# Substitutions in an antibody Fv against a Paenibacillus GyrI-like protein

The target is a GyrI-like domain-containing protein from an unclassified Paenibacillus.

Target sequence: MTDSIQPAADPFRRVLRPEIHIVGIEFQAPFTAVYMAKVMIPRLWSELERRRHEIVRQKQAGNSTGVTLSRSKIYRYVAGVEVSHLHEIPQGMVGLTLPACEYAVYTHQGGSDRAETDQTFLWLAEKLRQRGLEPNMTAYSLESRHSGDAQSMDIYIPLLDNAAEGVSP

Starting Fv, numbered sequentially along each chain: VH: EVQLVESGGGLVQPGGSLRLSCAASGYTFDDYDYNWVRQAPGKGLEWVGWISPDGQDTTYAADFKRRFTFSLDTSKSTAYLQMNSLRAEDTAVYYCAKDKIIEITFKRFIAVWGQGTLVTVSS VL: DIQLTQSPSSLSASVGDRVTITCSASQDVHFLLNWYQQKPGKAPKVLIYFASYLQSGVPSRFSGSGSGTDFTLTISSLQPEDFATYYCQQSEDLLYTFGQGTKVEIK

All structures and binding outcomes here come from computation, not from experiment.

## Heavy-chain F106G

When heavy-chain F106G is applied, predicted binding stays about the same. In CDR-H3, the phenylalanine lies against target F31, V34, S70 and Y75, whereas glycine only grazes F31 and V34. Losing a whole ring at no clear cost suggests that it contributes less than its contacts imply. The starting design remains the reference.

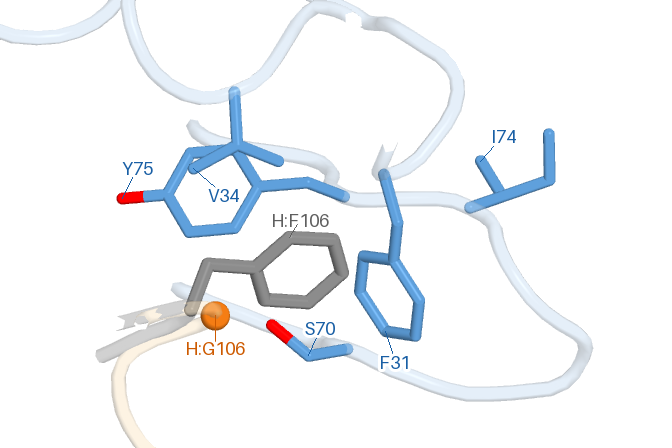
Heavy-chain F106G near target F31, V34, S70 and Y75, with the old side chain in gray, the new one in orange and target residues in blue. Dashes in these pictures mark polar contacts in a single prediction; the description keeps to bonds found in a majority of the models.

## Heavy-chain T105I

Relative to the reference, heavy-chain T105I is predicted to bind better. Both side chains at this CDR-H3 position touch D118 and L122 on a target helix. Isoleucine replaces a hydroxyl with more hydrocarbon, which plausibly suits the leucine. The gain comes even though heavy-chain K107 loses its contact and salt bridge with target D118, so that ion pair looks dispensable. This mutant becomes the reference.

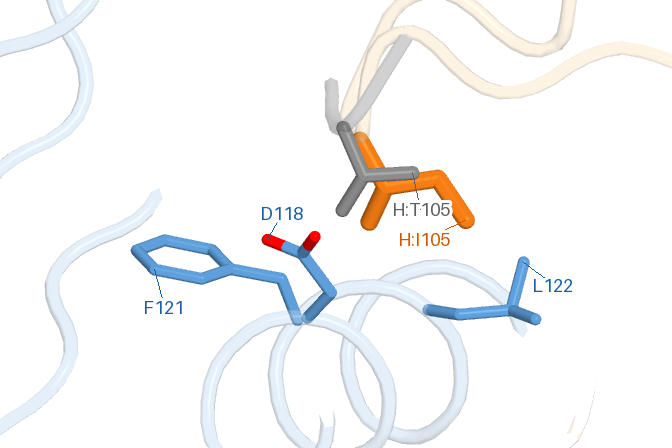
Heavy-chain T105I beside target D118, F121 and L122.

## Heavy-chain F106Y and light-chain F31W

The predicted effect of heavy-chain F106Y with light-chain F31W, judged against the reference, is neutral. Tyrosine keeps the phenylalanine's contacts and adds a hydrogen bond to the backbone of target L69. In CDR-L1, light-chain F31 rests on target A115, D118 and Q119. Tryptophan retains D118 and Q119, reaches L122 and hydrogen-bonds to the A115 backbone.

New hydrogen bonds need not help, since polar groups give up water to form them. Neither substitution is kept.

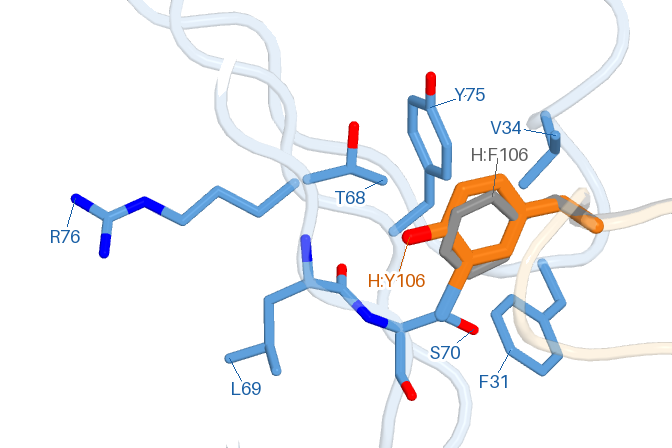
Heavy-chain F106Y among target F31, V34, L69, S70 and Y75.

## Heavy-chain E103D and F106M

The mutant with heavy-chain E103D and F106M is expected to bind on par with the reference. In CDR-H3, E103 only brushes target S70 and M137. The shorter aspartate settles against M137, but heavy-chain I104 loses that same contact. Methionine at 106 covers the phenylalanine's partners and also reaches target K73. The contacts seem to be reshuffled with no net benefit, and the reference stands.

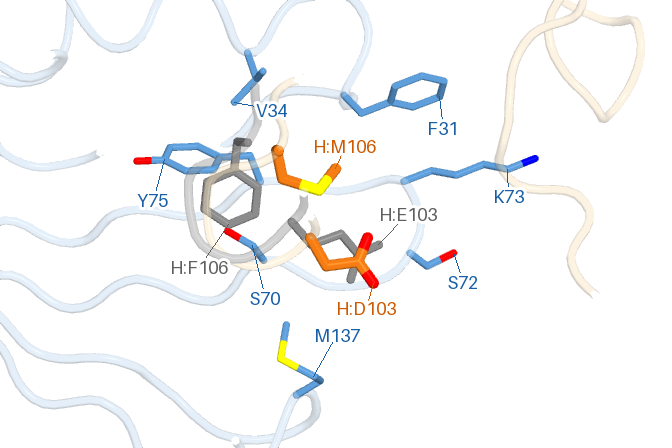
Heavy-chain E103D and F106M with target F31, V34, S70, K73, Y75 and M137.

## Light-chain Y53W

With light-chain Y53W applied, the modelled strength of binding is essentially unchanged. This CDR-L2 tyrosine sits against L122 and E126 on the target helix, and tryptophan extends the contact to W123. There appears to be room for the larger ring, but no clear reward for it here. It is not carried forward.

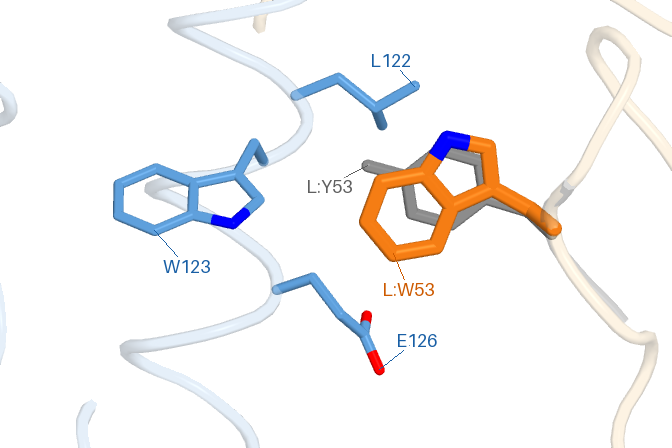
Light-chain Y53W next to target L122, W123 and E126.

## Heavy-chain F106G with I105 in place

Compared with the reference, heavy-chain F106G is now predicted to bind better. The ring's contacts with target F31, V34, S70 and Y75 give way to faint ones with V34 and S70, so the contacts do not explain the gain.

The only sequence difference from the earlier test is isoleucine next door at heavy-chain 105. Glycine allows backbone angles that other residues disfavor, and it may help the loop seat that isoleucine, though this is an inference. The reference now carries T105I and F106G.

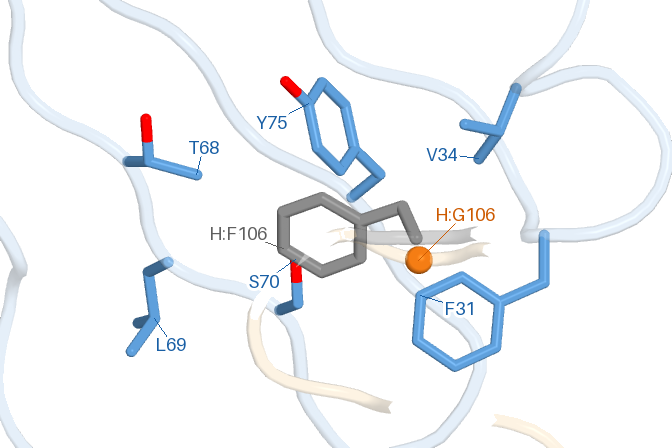
Heavy-chain F106G near target F31, V34, S70 and Y75.

## Light-chain D93G

Judged against the reference, light-chain D93G has a neutral effect on predicted binding. Neither aspartate nor glycine at this CDR-L3 position makes lasting contact with the target, which may be why removing the charge matters so little. The aspartate stays.

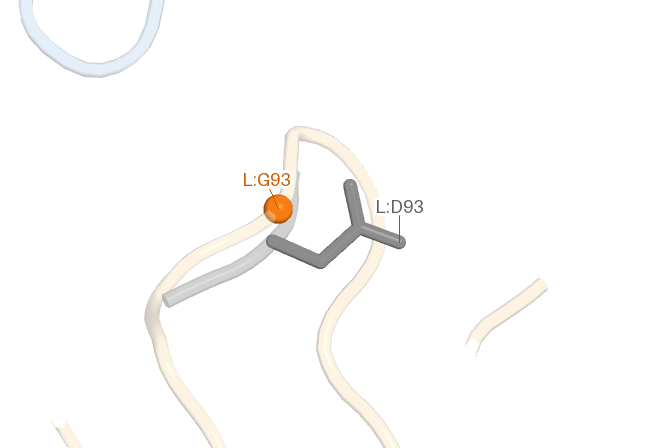
Light-chain D93G, with no target residue close enough to be drawn.

## Heavy-chain S52D and light-chain Y53W

Combining heavy-chain S52D with light-chain Y53W is expected to give binding comparable to the reference. In CDR-H2, serine and aspartate alike only skim target T32, so the new charge has no evident partner. The tryptophan again adds target W123 to the tyrosine's contacts with L122 and E126. Both substitutions are set aside.

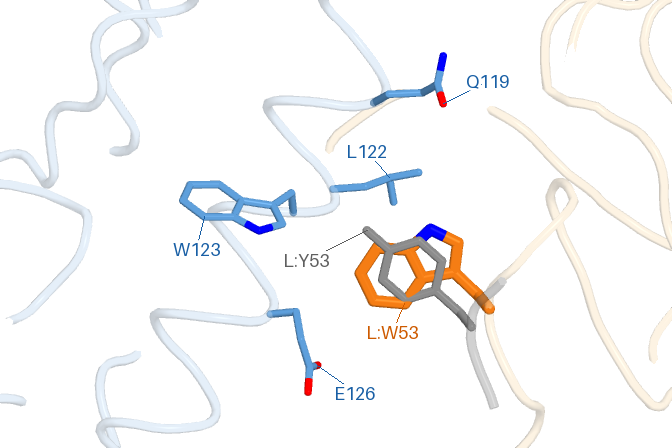
Light-chain Y53W alongside target Q119, L122, W123 and E126.

## Light-chain F31V

When light-chain F31V is applied, predicted binding weakens sharply. Phenylalanine spans target A115, D118 and Q119, while valine reaches only Q119. Valine is hydrophobic too, so the likely problem is shape: a short, branched side chain cannot cover the helix face as a broad ring does. That fits the earlier tolerance of tryptophan here, albeit in a double mutant. The reference keeps its phenylalanine.

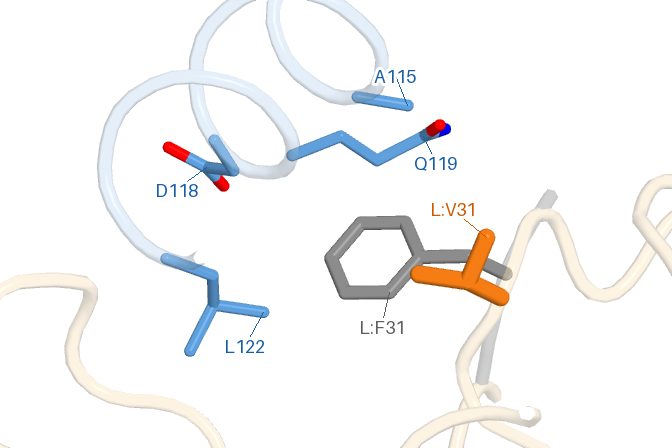
Light-chain F31V facing target A115, D118, Q119 and L122.

## Heavy-chain D33E

Relative to the reference, heavy-chain D33E is predicted to bind about the same. The CDR-H1 aspartate hardly reaches target T32, and the longer glutamate makes firmer contact. Resting an acidic side chain against a threonine apparently offers little, and the substitution is dropped.

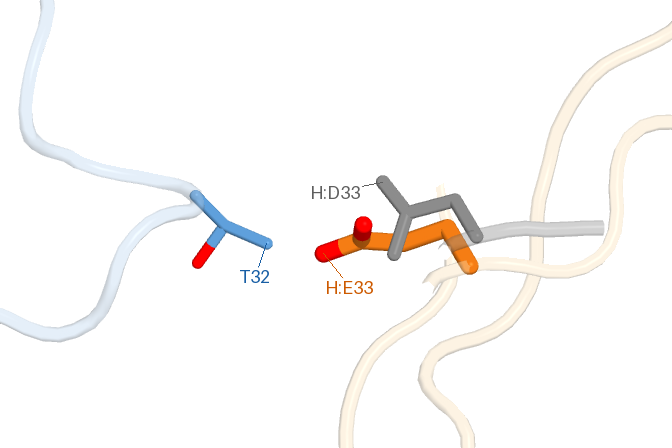
Heavy-chain D33E beside target T32.

## Heavy-chain Y32F

The computed effect of heavy-chain Y32F on binding is neutral against the reference. The CDR-H1 tyrosine contacts target F31 and T32, whereas phenylalanine loses both and just grazes K73. The hydroxyl may influence where the ring sits, but that placement does not seem decisive. Tyrosine is retained.

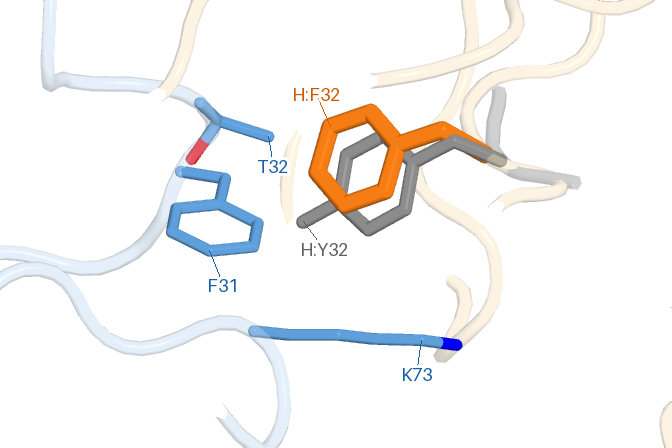
Heavy-chain Y32F with target F31, T32 and K73.

## Light-chain L94V

The light-chain L94V mutant is expected to match the reference in binding. Leucine and valine at this CDR-L3 position both lean on the helical target residue Y35. The smaller side chain seems sufficient for that contact without improving on it, so the reference is unchanged.

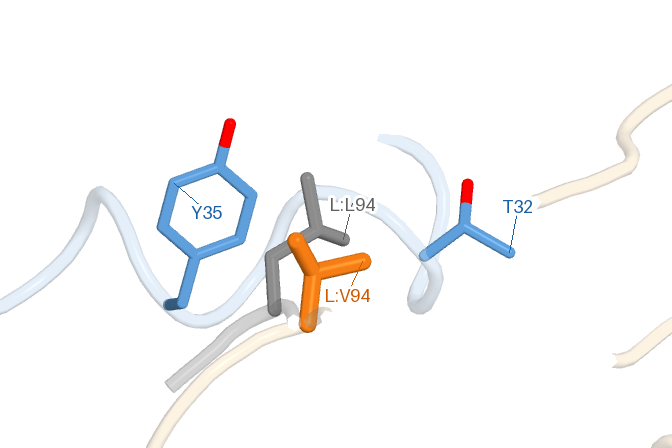
Light-chain L94V near target T32 and Y35.

## Heavy-chain I101V and light-chain L94E

When heavy-chain I101V and light-chain L94E are applied together, binding is expected to strengthen. In CDR-H3, valine preserves the isoleucine's contact with target F31. Glutamate keeps the leucine's contact with target Y35 and adds a hydrogen bond to it, a natural pairing for a carboxylate and a tyrosine. Elsewhere, heavy-chain K107 gains contact with target V34, and heavy-chain R108 with target F31.

The hydrogen bond could be responsible, but so could a resettling of CDR-H3, and neither substitution is tested alone. Both enter the reference.

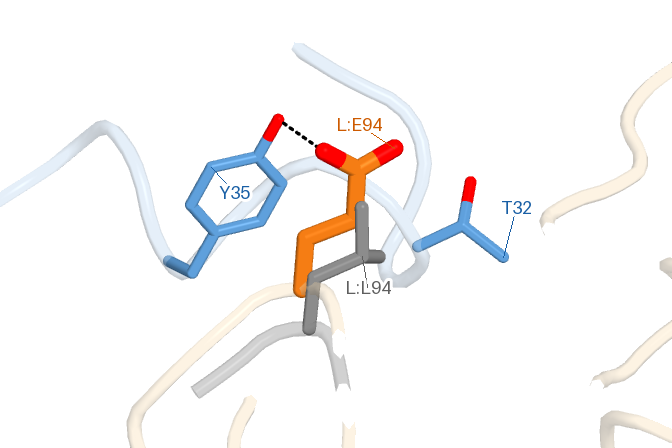
Light-chain L94E near target T32 and Y35.

## Heavy-chain E103L and light-chain Y53W

Against the reference, heavy-chain E103L with light-chain Y53W is predicted to bind better. In this background, E103 touches target F31 and forms a backbone hydrogen bond with S70 on a target strand. Leucine keeps both and also nestles against S70, and a nonpolar side chain may sit more comfortably than a charge beside the target's phenylalanine. Tryptophan once more adds target W123 to L122 and E126, while light-chain F50 loses contact with L122.

The earlier neutral results with Y53W make the leucine a tempting explanation, but the background has changed and the two are not separated here. Both are kept.

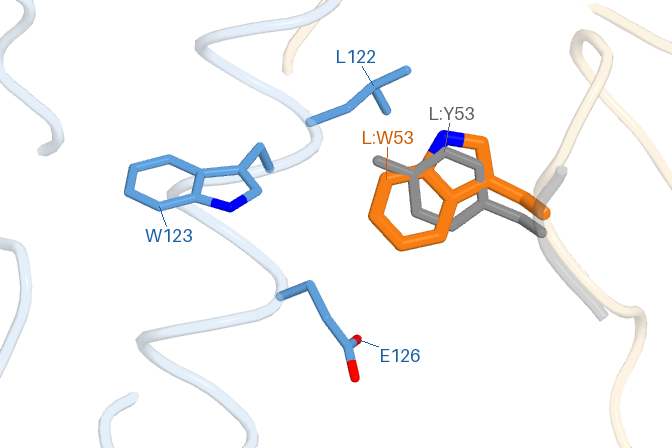
Light-chain Y53W against target L122, W123 and E126.

## The resulting design

That last mutant is the best overall, with heavy-chain I101V, E103L, T105I and F106G plus light-chain Y53W and L94E. It is predicted to bind far better than the starting design, and its interface is modelled with confidence.

Final sequence: VH: EVQLVESGGGLVQPGGSLRLSCAASGYTFDDYDYNWVRQAPGKGLEWVGWISPDGQDTTYAADFKRRFTFSLDTSKSTAYLQMNSLRAEDTAVYYCAKDKVILIIGKRFIAVWGQGTLVTVSS VL: DIQLTQSPSSLSASVGDRVTITCSASQDVHFLLNWYQQKPGKAPKVLIYFASWLQSGVPSRFSGSGSGTDFTLTISSLQPEDFATYYCQQSEDELYTFGQGTKVEIK

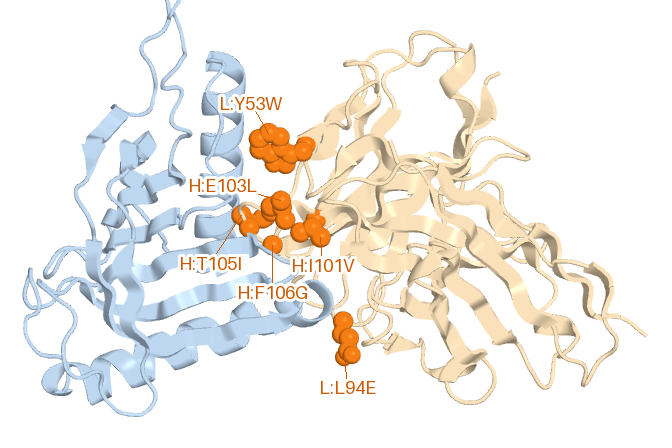
The whole final complex, with the target in pale blue, the binder in pale orange and side chains that differ from the start as orange spheres.

## What this target wants from a binder

The predictions favor broad, mostly nonpolar coverage of the target helix running from A115 to E126. The clearest requirement is a large aromatic at light-chain 31, across target A115, D118, Q119 and L122. Isoleucine is preferred to threonine at heavy-chain 105, against target D118 and L122, and either tyrosine or tryptophan serves at light-chain 53.

In the rest of CDR-H3, the favored design places valine at 101 and leucine at 103 against target F31, and keeps the backbone hydrogen bond to S70. Both arrive in double mutants, so their individual worth is uncertain. Heavy-chain I104 contacts target F121, M137 and I157, though it is never varied. With isoleucine at 105, glycine is favored at 106.

The side-chain polar pairings come from CDR-L3, where light-chain E92 forms a salt bridge with target K38 and light-chain E94 hydrogen-bonds to target Y35. Neither is tested in isolation.

Above all, the predictions argue against shrinking light-chain F31 to a small aliphatic residue. They also give little reason to keep bulk at heavy-chain 106, to protect the salt bridge to target D118, or to expect gains from the swaps tried at heavy-chain 32, 33 and 52 or light-chain 93.